Biochemist: Which surface of the target does this binder cover?

Structural biologist: An arginine-rich stretch of helices and connecting loops on a MarR family transcriptional regulator from Knoellia. The minibinder lays two helices across it. All structures and outcomes here are computed, and none has been checked by experiment.

Biochemist: The target sequence is MGNEKQVDAGREQVDTDAFLRSVARLHRLATRNAANLDVPPAQMRLLALVSDLGPARIGDLAEADHSSQPTMTTQVQRAEAHGWLTRTPDPDDARASLIALSPKGGRQLAAARAARTAAIAPLFAELGPRDAATLNRAVAIVDRLLTNPSPD

The binder starts as SRRRRERLRRLIEEYKEEFKDMVRNFRNNVKFVREFFREDVRPARSGSSGALTLEQIKRLFRHDLADVMRDFRTDLEELIIDFVEELREVLQ

Modelled complex:
């Protein structure tokens, strides 16, 4: 007899700790089993960061990545040398530059994300249609929670 | 008690397999860090205009390797925490 009663009358609560643990384990599995990337994880994380932030100054990237500005500068220079990032003048300050994802960088990031998805796809292939529908609904709910108040 | 021992055995096997996968991933990432370092060094040794200096490339190598090691440590810490929590549930 170890079941806890619901807090509110008739309304079931989400076990957020269990949810977060399951999501973390799933993400670790997807990342660990992805096809080998042709680049270091730190470089791929930089591309993802630039994609998420949009055109940004190196200082802003360094702050978001929790790395020093000299380290971020060198990482950006390497990514530029590989053609993954571009540098354009900041329209609000012509002395500053904005770092953006190039089309080649976009393709590289998409390939890495596809490899991650492919690594985990066999796990989901064993689901029955009812379970698959439930997970898709859960994804929609999480998306709504993360983008509130602008769902729809 | 037989049920508890069976659950415990399954739990241990599950986390052992996850740990093995984690180590494999770590080794692969170290391999790519070393390969990328070699590719960065080639232009730097030729003296190409605009290329990163050897010292910058060494700094990137150390940073990339530290990042891989930090990710492994974080994943391992989370795995251990998850294991301990599930172990408590089995032994409860």
């Amino acid at each position: 007899m170890g079941n806890e009663k619901q807090v509110d009358a008739g309304r079931e609560q989400v076990d957020t700790d269990a949810f977060l643990r399951s999501v973390a384990r799933l993400h670790r599995l997807a990342t660990r089993n992805a096809a080998n990337l042709d680049v270091p994880p730190a470089q791929m994380r930089l591309l993802a960061l630039v994609s998420d932030l949009g055109p940004a100054r190196i200082g802003d990237l360094a702050e978001a990545d929790h790395s020093s500005q000299p380290t971020m500068t060198t990482q950006v220079q390497r990514a530029e040398a590989h053609g993954w990032l571009t540098r354009t003048p900041d329209p609000d300050d012509a002395r500053a530059s904005l770092i953006a994802l190039s089309p080649k960088g976009g393709r590289q990031l998409a390939a890495a994300r596809a490899a991650r998805t492919a690594a985990i796809a066999p796990l989901f292939a064993e689901l029955g249609p009812r379970d698959a529908a439930t997970l898709n609904r859960a994804v929609a709910i999480v998306d709504r929670l993360l983008t509130n108040p602008s769902p729809d | 008690s037989r049920r508890r021992r069976e659950r415990l055995r399954r739990l241990i096997e599950e986390y052992k397999e996850e740990f093995k996968d984690m180590v494999r991933n770590f080794r692969n990432n170290v391999k790519f860090v070393r390969e990328f370092f070699r590719e960065d060094v080639r232009p730097a040794r030729s003296g190409s205009s605009g290329a990163l200096t050897l010292e910058q490339i060494k700094r990137l190598f150390r940073h990339d390797l530290a990042d891989v090691m930090r990710d492994f440590r974080t994943d391992l810490e989370e795995l251990i925490i998850d294991f301990v929590e599930e172990l408590r549930e089995v032994l409860q």

The first variant combines Asp21Tyr and Leu52Glu. Asp21 grazes target Arg32, and Leu52, in the binder's loop, rests on target Gln77 and Arg78.

Structural biologist: It comes out far behind in the prediction, with no reliable pose. Losing leucine's nonpolar packing may matter, but the tyrosine could equally be responsible.

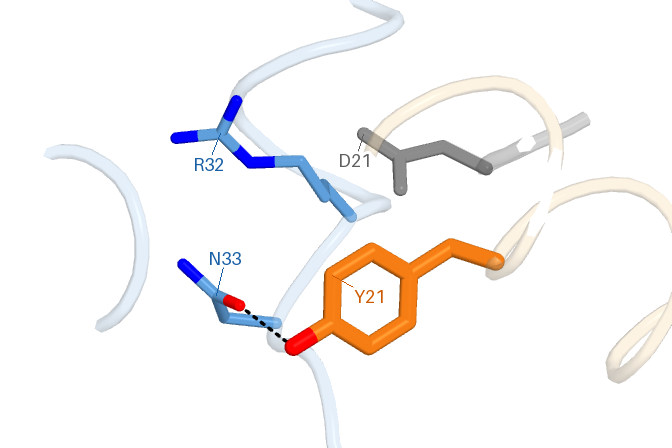
Asp21Tyr near target Arg32 and Asn33, with the old side chain gray, the new one orange and target residues blue. The close-ups each come from a single predicted structure, whose polar contacts are dashed; a bond that most other predictions lack is treated as absent in the text.

Biochemist: What about Phe32Arg with Glu35Lys? Phe32 lies against target Asn36 and Leu37, while Glu35 has no stable contact.

Structural biologist: The modelled interface improves, and this becomes the parent sequence. The new arginine hydrogen-bonds to the backbone of target Leu37 and meets Asp38, with which the lysine forms a salt bridge. Positive charge probably suits this acidic spot, though the mutations share the credit.

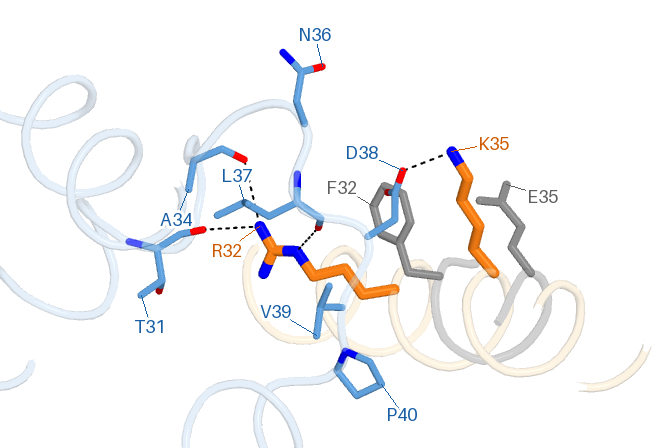
Phe32Arg and Glu35Lys beside target Asn36, Leu37 and Asp38.

Biochemist: Then Arg32Gly removes that arginine, alongside Asp40Lys. Asp40 pairs with target Arg78 and hydrogen-bonds to His82.

Structural biologist: Together they are predicted to weaken binding greatly, and no dependable complex emerges. Glycine offers no side chain and can loosen a helix, while lysine might repel target Arg78.

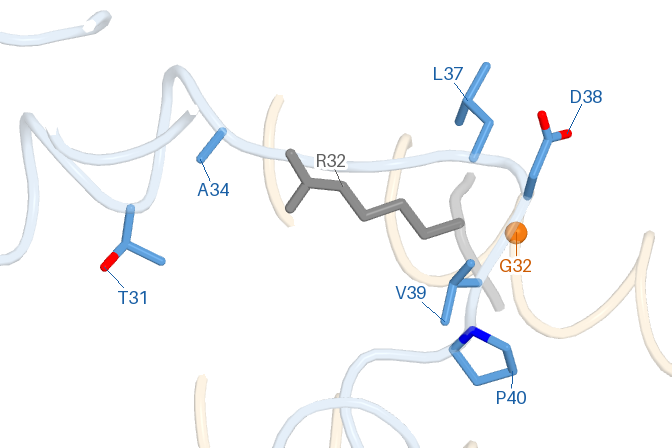
Arg32Gly near target Leu37 and Asp38.

Biochemist: And His63Gln with Asp64Phe? His63 touches target Thr71; Asp64 sits on target Pro40 and salt-bridges Arg78.

Structural biologist: That is computed to be unfavorable. Glutamine hydrogen-bonds to target Thr71, and phenylalanine contacts Pro40, Ala42, Gln43 and Gln75. The extra packing apparently cannot replace the lost charge pair.

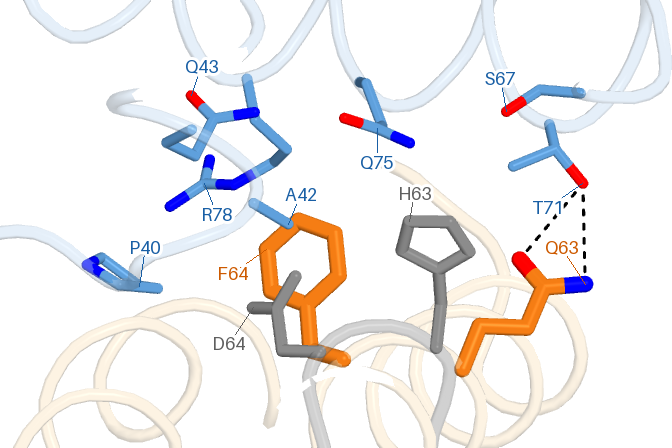
Asp64Phe and His63Gln among target Pro40, Gln43, Thr71 and Arg78.

Biochemist: How does Asp67Tyr fare? The aspartate touches target Ala42 and pairs with Arg45.

Structural biologist: It is predicted to be harmless, without any gain, so the parent sequence stays. The ring lies against target Pro41, Ala42 and Arg45, perhaps offsetting the missing salt bridge.

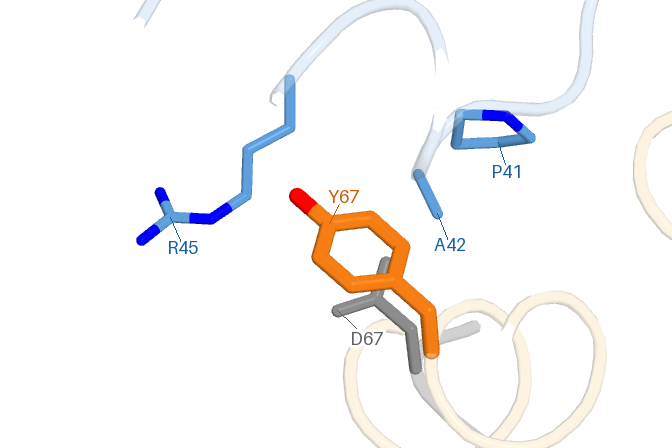
Asp67Tyr with target Pro41, Ala42 and Arg45.

Biochemist: Take Arg24Leu and Arg32Glu. Binder Arg24 presses against the like-charged target Arg32, and binder Arg32 holds target Leu37 and Asp38.

Structural biologist: The modelled interface deteriorates. Leucine finds no lasting partner, and glutamate loses the backbone hydrogen bond while sitting near target Asp38. One repulsion is removed, but the new one may cost more.

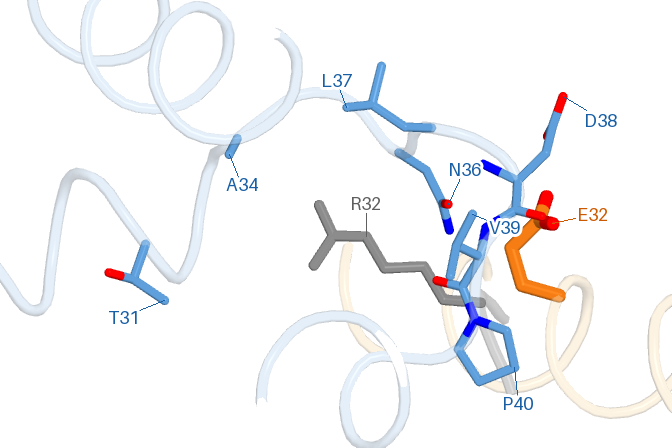
Arg32Glu beside target Asn36, Leu37 and Asp38.

Biochemist: What happens with Glu18Asp and Asp64Ala? Glu18 salt-bridges target Arg25 and Arg28, and Asp64 does the same with Arg78.

Structural biologist: The pair is computed to be strongly unfavorable, leaving the binder's placement uncertain. Alanine cannot pair with arginine, and the shorter aspartate may not reach its partners; either could contribute.

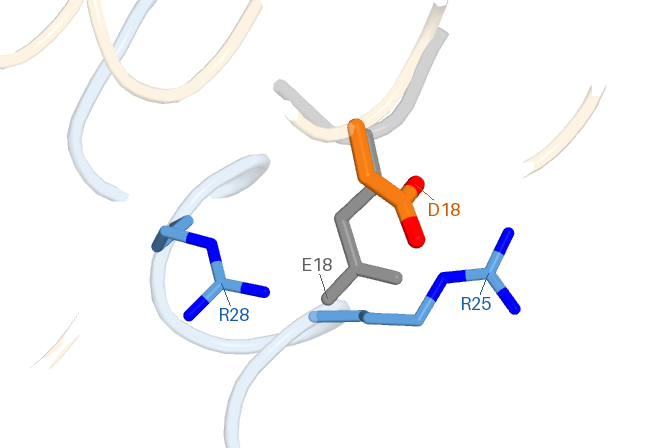
Glu18Asp near target Arg25 and Arg28, with the variant overlaid on the earlier design's pose.

Biochemist: Asp75Glu lengthens an acid that pairs with target Arg28.

Structural biologist: The prediction hardly moves. Glutamate only brushes that arginine, suggesting that this salt bridge is dispensable, perhaps because other binder acids are nearby.

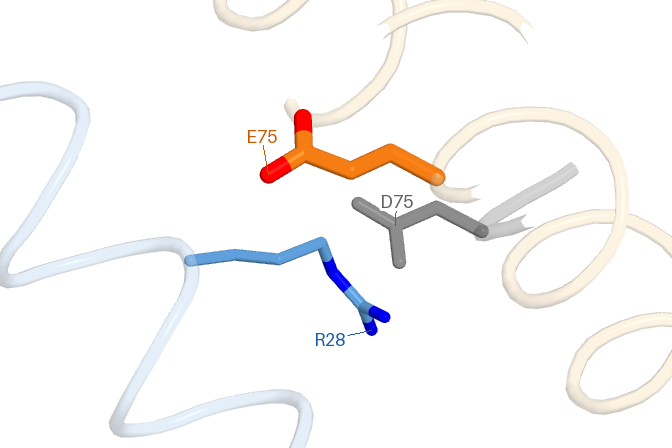
Asp75Glu facing target Arg28.

Biochemist: And Pro43Leu? That proline, in the binder's first helix, has no consistent target contact.

Structural biologist: It is predicted to strengthen binding and joins the parent sequence. Leucine reaches target His82. Replacing proline also restores a backbone amide hydrogen, so a steadier helix could be part of the benefit.

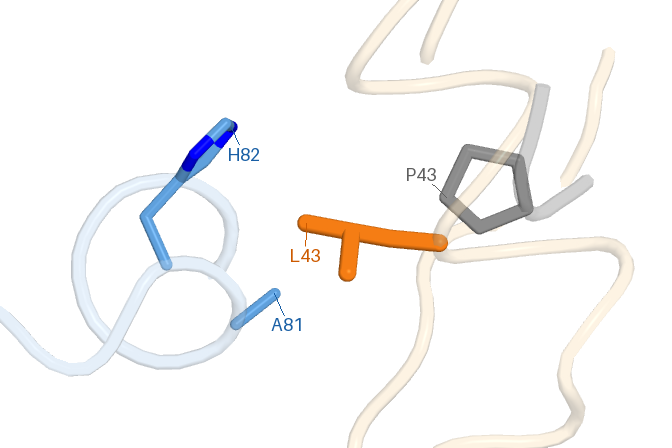
Pro43Leu next to target Ala81 and His82.

Biochemist: Now Asp40Gln with Leu43His. Both original residues touch target His82, and Asp40 also pairs with Arg78.

Structural biologist: This variant comes out level in the prediction and is not kept. Glutamine skims both target residues, and histidine has no firm contact. That hints that being rid of proline matters more than leucine's packing.

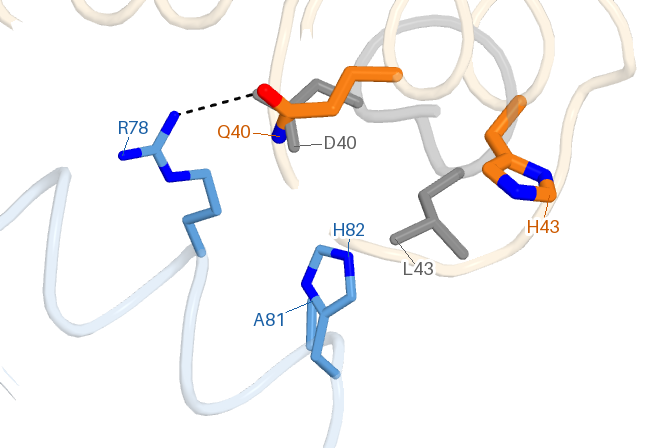
Asp40Gln and Leu43His near target Arg78, Ala81 and His82.

Biochemist: What of Asn25Thr and Asp71Asn? Asn25 leans on target Arg32, and Asp71 salt-bridges target Arg45.

Structural biologist: Their computed effect is neutral. Threonine lightly touches target Arg28, Thr31 and Arg32, while the new asparagine disengages. Neither original contact seems essential.

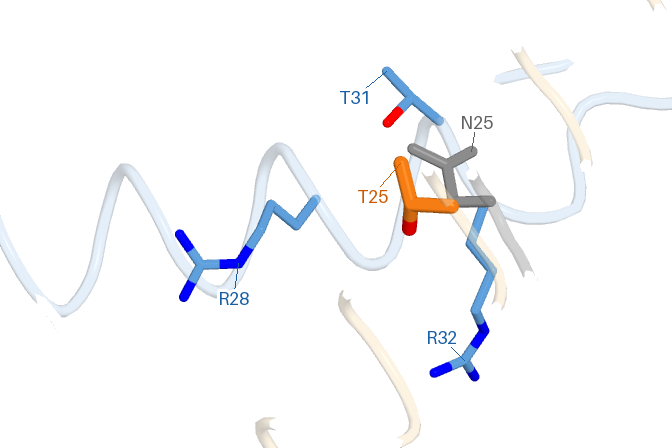
Asn25Thr near target Arg28, Thr31 and Arg32.

Biochemist: Consider Glu14Met with Asp64Glu, changing the acids paired with target Arg25 and Arg78, respectively.

Structural biologist: Predicted binding is about the same. Methionine scarcely meets target Arg25, but glutamate preserves both the Pro40 contact and the Arg78 salt bridge. Charge at binder position 64 appears more important than exact length.

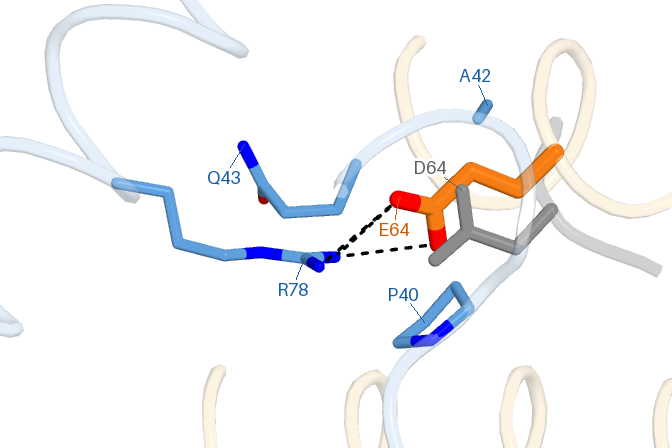
Asp64Glu among target Pro40, Ala42, Gln43 and Arg78.

Biochemist: How about Glu39Tyr and Asp71Thr? Glu39 rests on target His82, and Asp71 pairs with target Arg45.

Structural biologist: The modelled interface neither improves nor deteriorates. Both replacements lack persistent contacts, so the binder again seems able to spare Asp71, and Glu39 too.

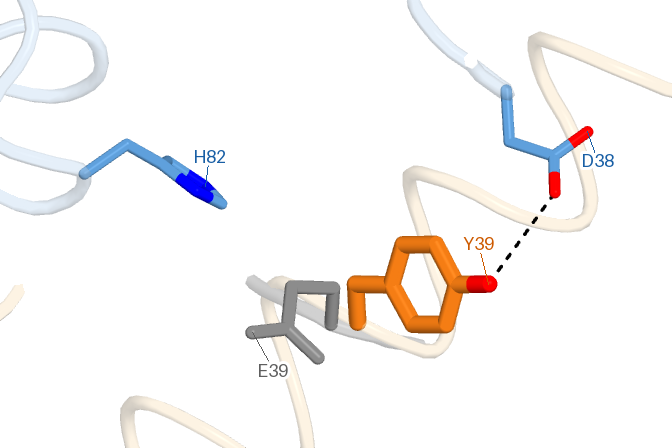
Glu39Tyr near target Asp38 and His82.

Biochemist: Another variant has Phe36Trp and Gln56Tyr. Phe36 nestles among target Pro40, Gln43, Arg78, His82 and Trp84; Gln56 touches target Thr74 and hydrogen-bonds to Gln77.

Structural biologist: It comes out behind in the prediction. Tryptophan leaves target Gln43 but reaches Val39 and the Asp38 backbone. Tyrosine still touches both of glutamine's partners but loses the hydrogen bond. That loss, or a poorer fit of the larger rings, could explain it.

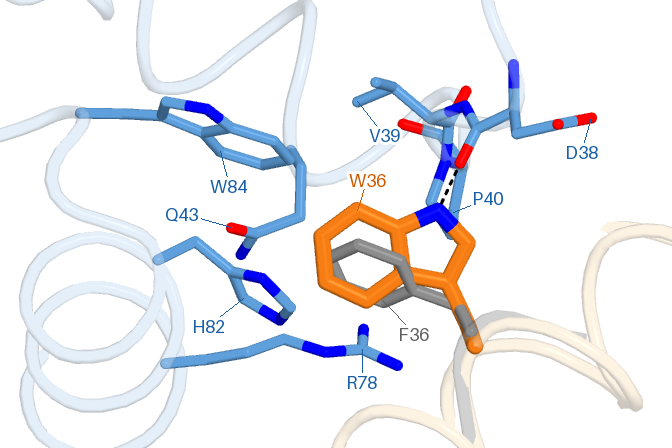
Phe36Trp surrounded by target Asp38, Pro40, Arg78, His82 and Trp84.

Biochemist: And Gly50Pro with His63Tyr? Gly50, in the binder's loop, grazes target Gln77, and His63 now only skims target Ala42, Thr71 and Gln75.

Structural biologist: These are predicted to be helpful, and both enter the parent sequence. Proline settles against target Gln77, Glu80 and Ala81, while tyrosine makes fuller contact with histidine's neighbors. Both plausibly fill loose spaces, and proline may stiffen the loop, but their contributions cannot be separated.

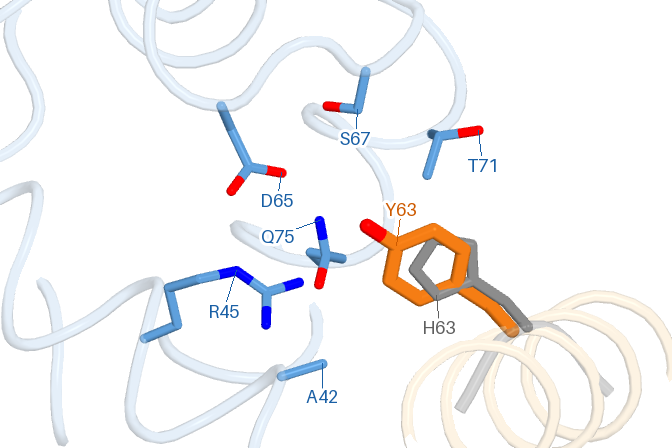
His63Tyr beside target Ala42, Thr71 and Gln75.

Biochemist: What about Glu39Lys with Asp64Tyr? Glu39 contacts target His82, and Asp64 still holds target Pro40 and Arg78.

Structural biologist: The combination is predicted to weaken binding. Lysine hardly touches target His82. Tyrosine packs widely and hydrogen-bonds to target Gln43, yet cannot salt-bridge Arg78. Every variant lacking an acid at binder position 64 has fallen behind, which implicates that charge, although each carries a second mutation.

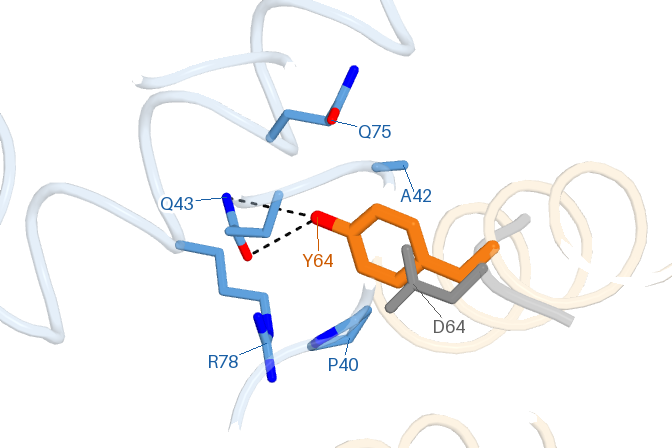
Asp64Tyr among target Pro40, Gln43, Gln75 and Arg78.

Biochemist: Take Gln56Arg and Asp67His. Gln56 hydrogen-bonds to target Gln77, while Asp67 touches target Ala42 and pairs with Arg45.

Structural biologist: They are predicted to be harmful. Arginine keeps the hydrogen bond and touches target Thr74; histidine stays on Ala42 and hydrogen-bonds to Arg45. However, binder Pro50 loses its packing. Since tyrosine was tolerated in place of Asp67, I suspect that the larger residue at 56 disturbs the neighboring loop.

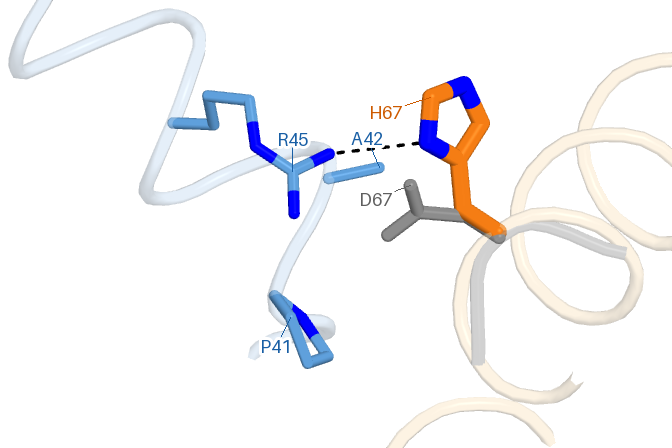
Asp67His with target Pro41, Ala42 and Arg45.

Biochemist: And Glu78Gln with Glu85Thr? Glu78 salt-bridges target Arg28, whereas Glu85 has no regular partner.

Structural biologist: The prediction is essentially unchanged. Neither replacement holds a target contact, so this bridge to Arg28 also looks expendable.

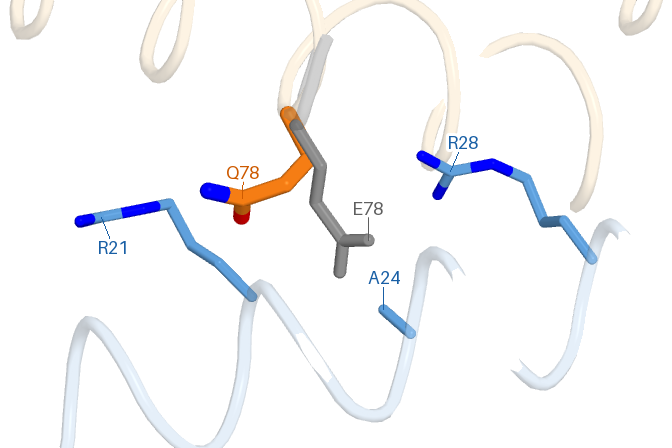
Glu78Gln near target Arg21, Ala24 and Arg28.

Biochemist: Which design is best overall?

Structural biologist: The one carrying Phe32Arg, Glu35Lys, Pro43Leu, Gly50Pro and His63Tyr. It comes out far ahead of the start in the prediction, with a confidently modelled interface.

Its sequence is SRRRRERLRRLIEEYKEEFKDMVRNFRNNVKRVRKFFREDVRLARSGSSPALTLEQIKRLFRYDLADVMRDFRTDLEELIIDFVEELREVLQ

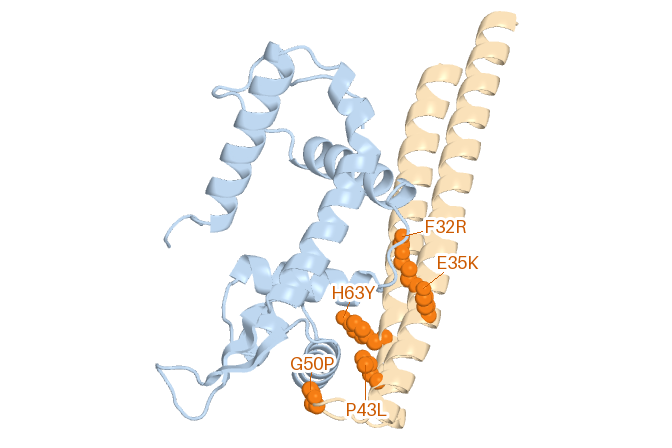
The final complex, with the target pale blue, the binder pale orange and side chains that differ from the start as orange spheres.

Biochemist: So what does this target want from a binder?

Structural biologist: The predictions favor an acid at binder position 64 facing target Arg78, and positive residues at 32 and 35 beside target Asp38. They favor phenylalanine at 36 against target Pro40, His82 and Trp84, a helix-friendly residue such as leucine at 43, and proline at 50 together with tyrosine at 63. Glu18, Leu52 and Gln56 in the binder look worth retaining, while its acids at 67, 71, 75 and 78 are more negotiable.

Most warnings come from paired mutations, so they are tentative. The predictions argue against removing the charge at 64, placing glycine or glutamate at 32, putting lysine at 40, or enlarging 36 and 56. Extra contacts alone do not ensure stronger predicted binding.